Designing a nanobody against RraB from Terriglobus

A protein surface that mixes exposed hydrophobic side chains with acidic and basic ones poses a chemical problem. A binder must cover the nonpolar patches closely, yet any polar group that it shuts away from water needs a new partner. The target here, the ribonuclease E inhibitor RraB from Terriglobus, presents such a surface across its strands and adjoining loops.

Target sequence: MPTPTNIQSEIIRHRESNNERLKQMVDDQVNMETTRPVFLRFSAHNYDDAVGLSRMLFAKGMRLIQPEPQQDGHHWTVEVATKHNLRELTQEDFTCDLVTLASGVHATYDCWDFLSNDVAEETQEHNKVPEAQ

Starting nanobody (VHH) sequence: QVQLQESGGGLVQAGGSLRLSCAASERTDSFLIMGWFRQAPGREREFLAQIIIFNGSTYYAESVKDRTTISRDNAKNTVYLEMNNLNADDTGIYFCAARKRYRWGQRNEYDYWGQGTQVTVSS

All structures here are computed, and each change in binding reflects a model's assessment of the predicted interface rather than a measurement. Residues are numbered sequentially along each chain, without an antibody numbering scheme.

In the starting model, CDR1 of the binder places Leu32 against target Ile65, and Ile33 against target Phe39 and Leu115. CDR2 lies along the target loop from Arg63 to Pro67 and also reaches target Arg36, Pro37, Phe39 and Lys83. In CDR3, Tyr102 and Trp104 meet the strands around target Phe39 and Asp113, and Tyr110 touches target Leu115. This design is the first lead. Each mutant is made from the current lead, the best design so far, and compared with it.

1. Against the current lead, F54I is predicted to lose on binding. Binder Phe54, in CDR2, rests on target Leu64, Ile65, Gln66 and Pro67. Isoleucine keeps the hydrophobic character but replaces a flat ring with a smaller, branched group. The mutant cannot be placed reliably on the target, so the structural cause is uncertain. Phe54 stays.

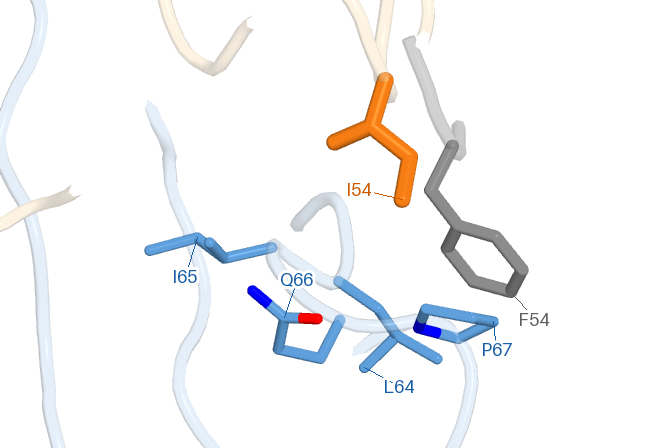
F54I beside target Leu64, Ile65, Gln66 and Pro67, with the old side chain in gray, the new one in orange and target residues in blue. Only one of the repeated predictions is pictured each time, with dashes for its possible hydrogen bonds; a bond that most other predictions lack is treated as absent in the text.

2. With F54V/T58R/Y59F, the complex is expected to form far less readily. Besides shrinking Phe54, this mutant puts a long cation in place of binder Thr58, whose backbone hydrogen-bonds to target Lys83, and removes the hydroxyl of binder Tyr59, which lies against target Arg36 and Pro37. Repulsion from Lys83 is conceivable, but no dependable pose emerges and no single mutation can be blamed. All three are discarded.

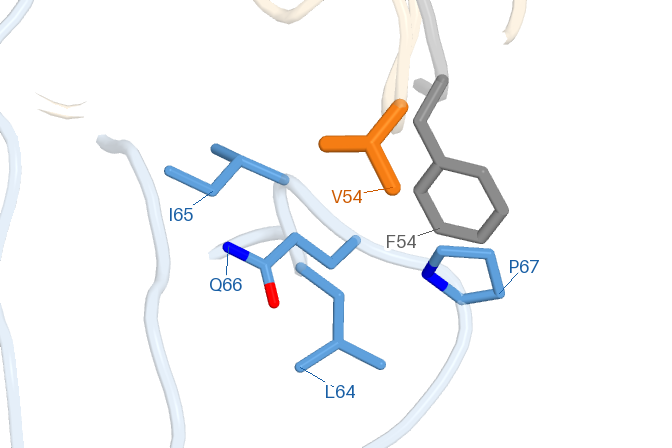
F54V near target Leu64 to Pro67, with the mutant laid onto the earlier design's pose.

3. For N55D, predicted binding is lower. Binder Asn55, in CDR2, touches target Arg63 and hydrogen-bonds to the backbone of Leu64. Aspartate, which lacks the amide donor, instead forms a salt bridge with target Lys83 as the binder shifts. Binder Phe54 gains target Ala81 but leaves Leu64 and Gln66, and binder Ile52 leaves target Ile65. The new ion pair apparently does not repay the looser hold on this loop, and Asn55 is kept.

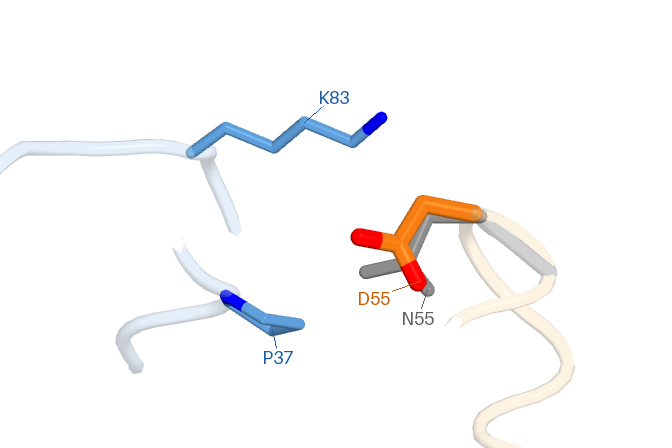
N55D with target Pro37 and Lys83, the old binder laid onto the new pose.

4. The I52W/N55L/Y59L mutant is modelled as a far worse binder than the current lead. Binder Ile52 sits against target Phe39 and Ile65, where tryptophan may be too bulky. Leucine at 55 cannot make a side-chain hydrogen bond, and leucine at 59 offers no ring to target Arg36 and Pro37. Without a trustworthy pose these remain possibilities, and the lead is unchanged.

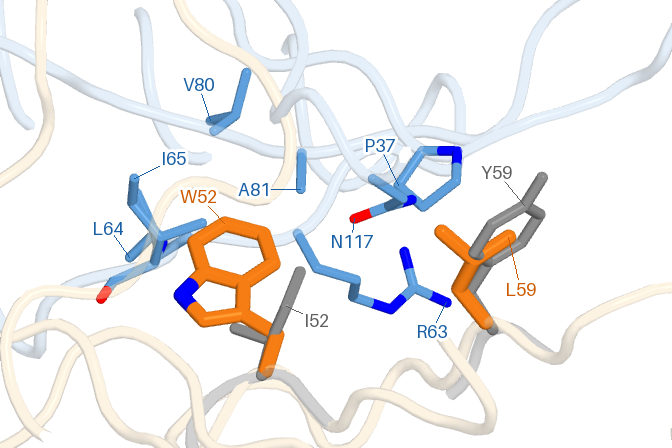
I52W and Y59L laid onto the earlier design's pose, among target residues including Pro37, Ile65, Ala81 and Asn117.

5. The binder bearing Y102P is predicted to engage the target more tightly than the current lead does. In CDR3, Tyr102 contacts target Phe39 and Asp113 and hydrogen-bonds to the backbone of Phe114, whereas proline only grazes Ile65, Glu79 and Asp113. The pose adjusts, however, so that the backbone of binder Arg103 bonds to target Asp113 and binder Asn108 meets target Leu115. Proline restricts backbone rotation, so the benefit may come from how it positions its neighbours. Y102P is carried forward.

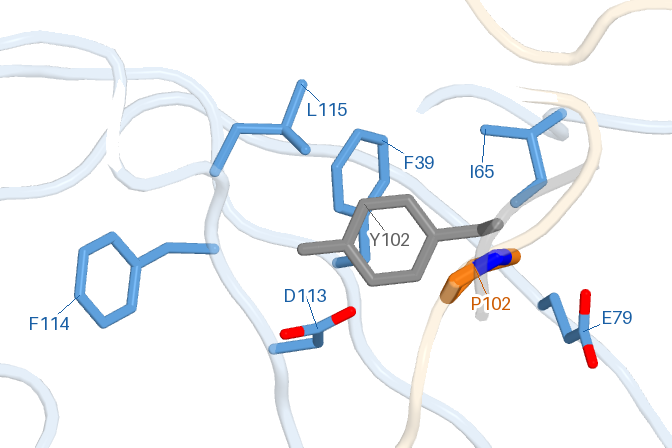
Y102P with target Phe39, Ile65, Glu79 and Asp113 to Leu115.

6. Predicted binding moves downward when F54I is made in the Pro102 background. Isoleucine touches target Arg63 and Ile65, giving up the ring's contacts with Leu64, Gln66 and Pro67, and binder Asn55 loses its hydrogen bond to target Leu64. Binder Ile52 gains target Pro37 and binder Pro102 gains target Phe39, but these additions seem insufficient here. The lead retains Phe54.

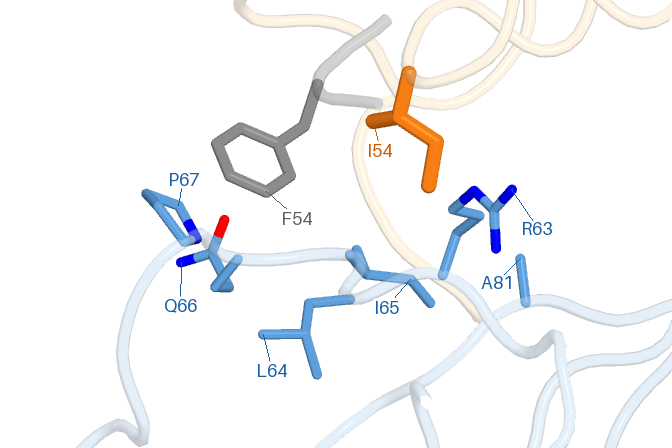
F54I with target Arg63 to Pro67 and Ala81.

7. Compared with the current lead, F54I/R101S/R103P wins on predicted binding. Binder Ile54 touches target Arg63, Ile65 and Ala81, while position 101 has no persistent contact before or after. Binder Pro103 rests on target Asp113 and Leu115, replacing arginine's backbone hydrogen bond to Asp113. Packing grows around target Pro37 and Phe39, although binder Asn55 and Asn108 lose hydrogen bonds. Since F54I alone is unfavorable in this background, the CDR3 mutations probably supply the gain, but this mutant does not separate them. All three enter the lead.

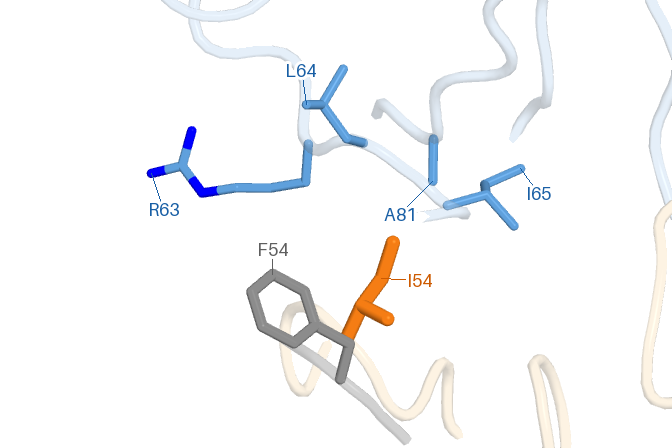
F54I with target Arg63, Leu64, Ile65 and Ala81, the old binder laid onto the new pose.

8. After R99A, the complex is predicted to form much less readily. Binder Arg99, in CDR3, leans on target Leu115, a reminder that arginine offers a hydrocarbon stem as well as a charge. Alanine removes both, but the mutant has no reliable pose to show what causes the loss. Arg99 stays.

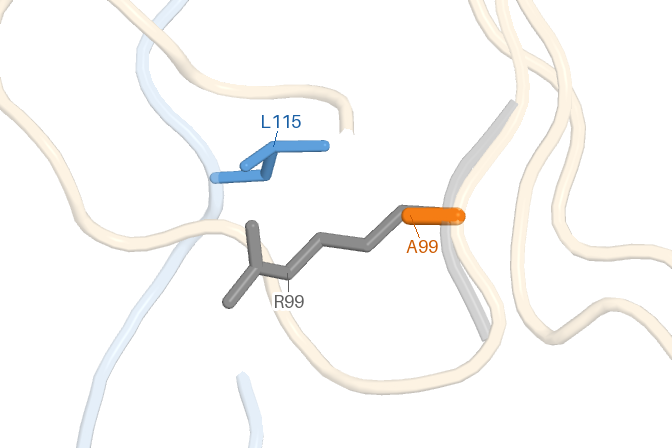
R99A near target Leu115, with the mutant laid onto the earlier design's pose.

9. For I33Y, computed binding is far lower. Binder Ile33, in CDR1, spans target Phe39 and Leu115, whereas tyrosine keeps only Leu115. As the binder moves, its Arg99 and Tyr110 part from target Leu115 and its framework Phe47 parts from target Asn117. The longer, polar-tipped ring probably fits poorly in a space suited to a compact aliphatic group. Ile33 is retained.

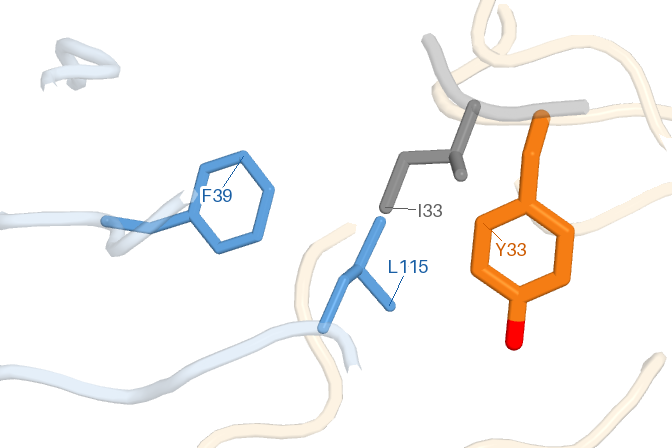
I33Y with target Phe39 and Leu115.

10. The I54V mutant is predicted to be a better binder than the current lead. Valine, shorter by one carbon, keeps the contact with target Arg63 and gives up Ile65 and Ala81 as the pose shifts. A smaller group might let the rest of the binder settle more comfortably, but the contacts alone do not explain the gain. Val54 is carried forward.

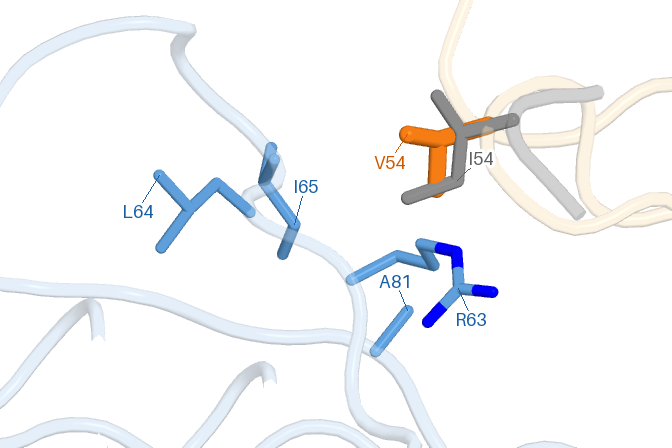
I54V with target Arg63, Leu64, Ile65 and Ala81.

11. The binder bearing R99A, now alongside Val54, is expected to engage the target less tightly than the current lead does. Alanine scarcely reaches target Leu115, and binder Ile33 loses target Phe39. Binder Asn108 exchanges one hydrogen bond to target Ser116 for a backbone-to-backbone bond and adds a bond to Asp113. Alanine may therefore unsettle the neighbouring packing by more than the polar gains can offset. The lead is unchanged.

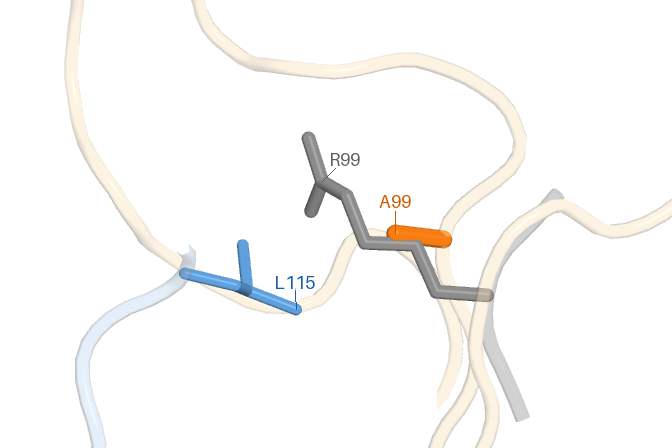
R99A with target Leu115.

12. With Q106R, the direction of predicted binding is upward. Neither glutamine nor arginine at this CDR3 position holds a lasting contact with the target, although the pose changes. Added positive charge could suit a target that is acidic overall, but no specific interaction accounts for the result. Arg106 joins the lead.

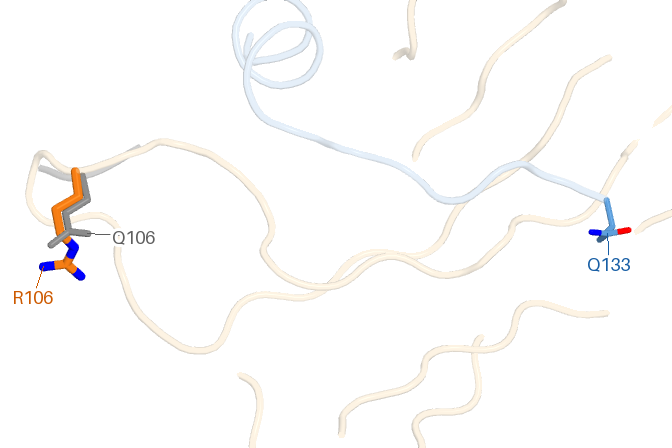
Q106R with target Gln133.

13. Against the current lead, I52L/Y59L/P103T is predicted to lose heavily. Binder Leu52 preserves the contacts with target Pro37 and Phe39, but Leu59 only brushes target Arg36 and Asn117, where tyrosine lies against Arg36 and Pro37. Binder Thr103 hydrogen-bonds to target Asp113 in place of proline's broad contact with Phe39, Asp113, Phe114 and Leu115. Binder Asn55, Arg99 and Asn108 also lose contacts. Reduced packing at 59 and 103 is a plausible cause, though their shares are unknown, and the mutant is dropped.

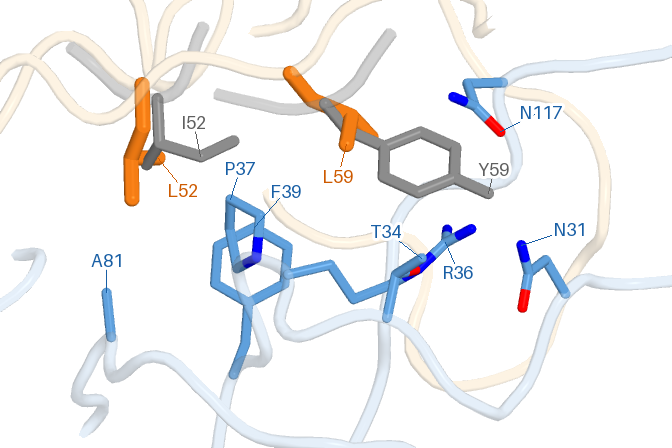
Y59L and I52L among target residues including Arg36, Pro37, Phe39 and Asn117.

14. With W104H, the modelled complex forms far less readily. Binder Trp104, in CDR3, lies across target Phe39, Leu40, Arg41, Glu79, Cys111, Trp112 and Asp113, hydrogen-bonding to Glu79 and, through its backbone, to Asp113. Histidine manages only a glancing contact with Asp113, and contacts in CDR1 and CDR2 are disturbed as well. Its smaller, more polar ring seems unable to cover the strands as the indole does. Trp104 stays.

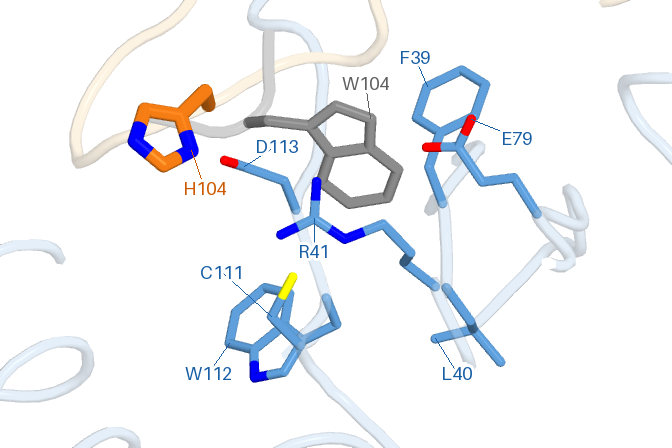
W104H with target Phe39 to Arg41, Glu79 and Cys111 to Asp113.

15. For E109R, predicted binding is about steady. Binder Glu109, in CDR3, lies near the similarly charged target Glu122, and arginine turns that pairing into a salt bridge. The contacts thus suggest a gain that does not appear, perhaps because water screens these charges or because ordering a flexible side chain has a cost. The lead keeps Glu109.

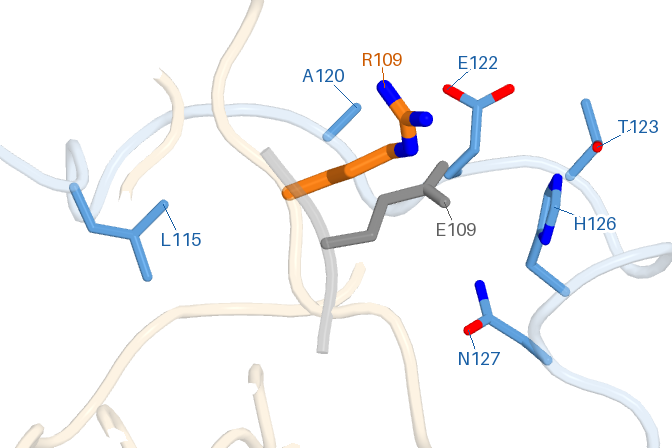
E109R with target residues including Leu115, Ala120, Glu122 and Asn127.

16. The P103R mutant is computed to be a far worse binder than the current lead. Restoring the original arginine replaces proline's packing on target Phe39, Asp113, Phe114 and Leu115 with a faint touch on Asp113, and binder Gly105 loses its backbone hydrogen bond to that aspartate. This reversal isolates position 103 and suggests that, in this background, proline's shape and rigidity matter more than a charge complementary to Asp113. Pro103 is retained.

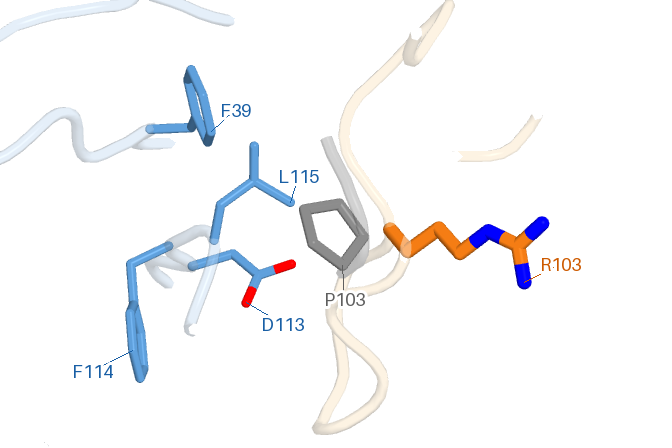
P103R with target Phe39, Asp113, Phe114 and Leu115.

17. The binder bearing R99T is predicted to engage the target about as tightly as the current lead does. Threonine gives up the contact with target Leu115, and binder Asn108 loses its packing on Leu115 and Ser116. In the shifted pose, binder framework residue Phe37 meets target Asn117 and Val119, and binder Arg45 also reaches Val119. These gains may compensate, so the alanine results need not mean that arginine itself is required. Arg99 remains in the lead.

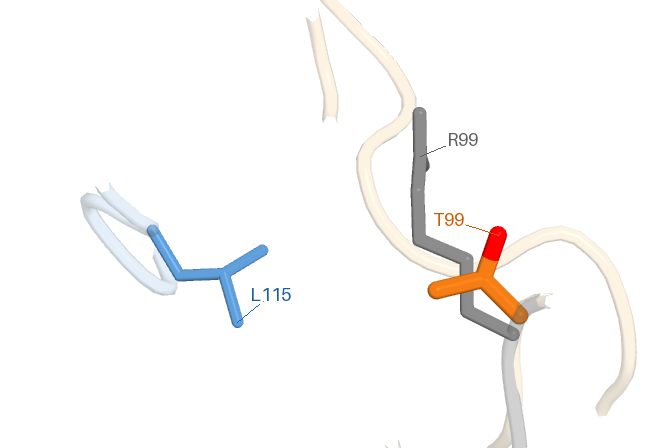
R99T with target Leu115.

The best design overall is mutant 12, which carries F54V/R101S/Y102P/R103P/Q106R relative to the start. It is predicted to bind far better than the starting nanobody, and its interface is modelled with confidence.

Final sequence: QVQLQESGGGLVQAGGSLRLSCAASERTDSFLIMGWFRQAPGREREFLAQIIIVNGSTYYAESVKDRTTISRDNAKNTVYLEMNNLNADDTGIYFCAARKSPPWGRRNEYDYWGQGTQVTVSS

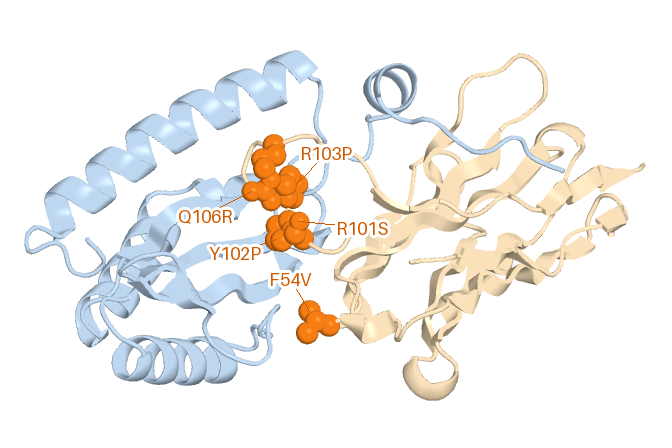
The whole final complex, with the target in pale blue, the binder in pale orange and the side chains that differ from the start as orange spheres.

The predictions favor a binder that closely covers target Phe39 and Leu115 while hydrogen-bonding to nearby Glu79 and Asp113. CDR3 carries the core of this interface, with a large indole at 104, prolines at 102 and 103, and the backbone of Trp104 and Gly105 bonded to target Asp113. A compact hydrophobic side chain at binder position 33 supports that core. In CDR2, the favored design has a neutral amide at 55 and valine rather than isoleucine at 54. It also keeps aliphatic Ile52 and aromatic Tyr59 against target Pro37, although neither is tested alone.

Elsewhere on the binder, arginine is favored over glutamine at 106 for no evident structural reason, position 109 tolerates either charge, and position 99 accepts arginine or threonine. The predictions argue against tyrosine at 33, aspartate at 55, alanine at 99, a return to arginine at 103 and histidine at 104. They give no reward for the new salt bridges tried here, and they favor preserving the shape and packing of CDR3 against the target's strands.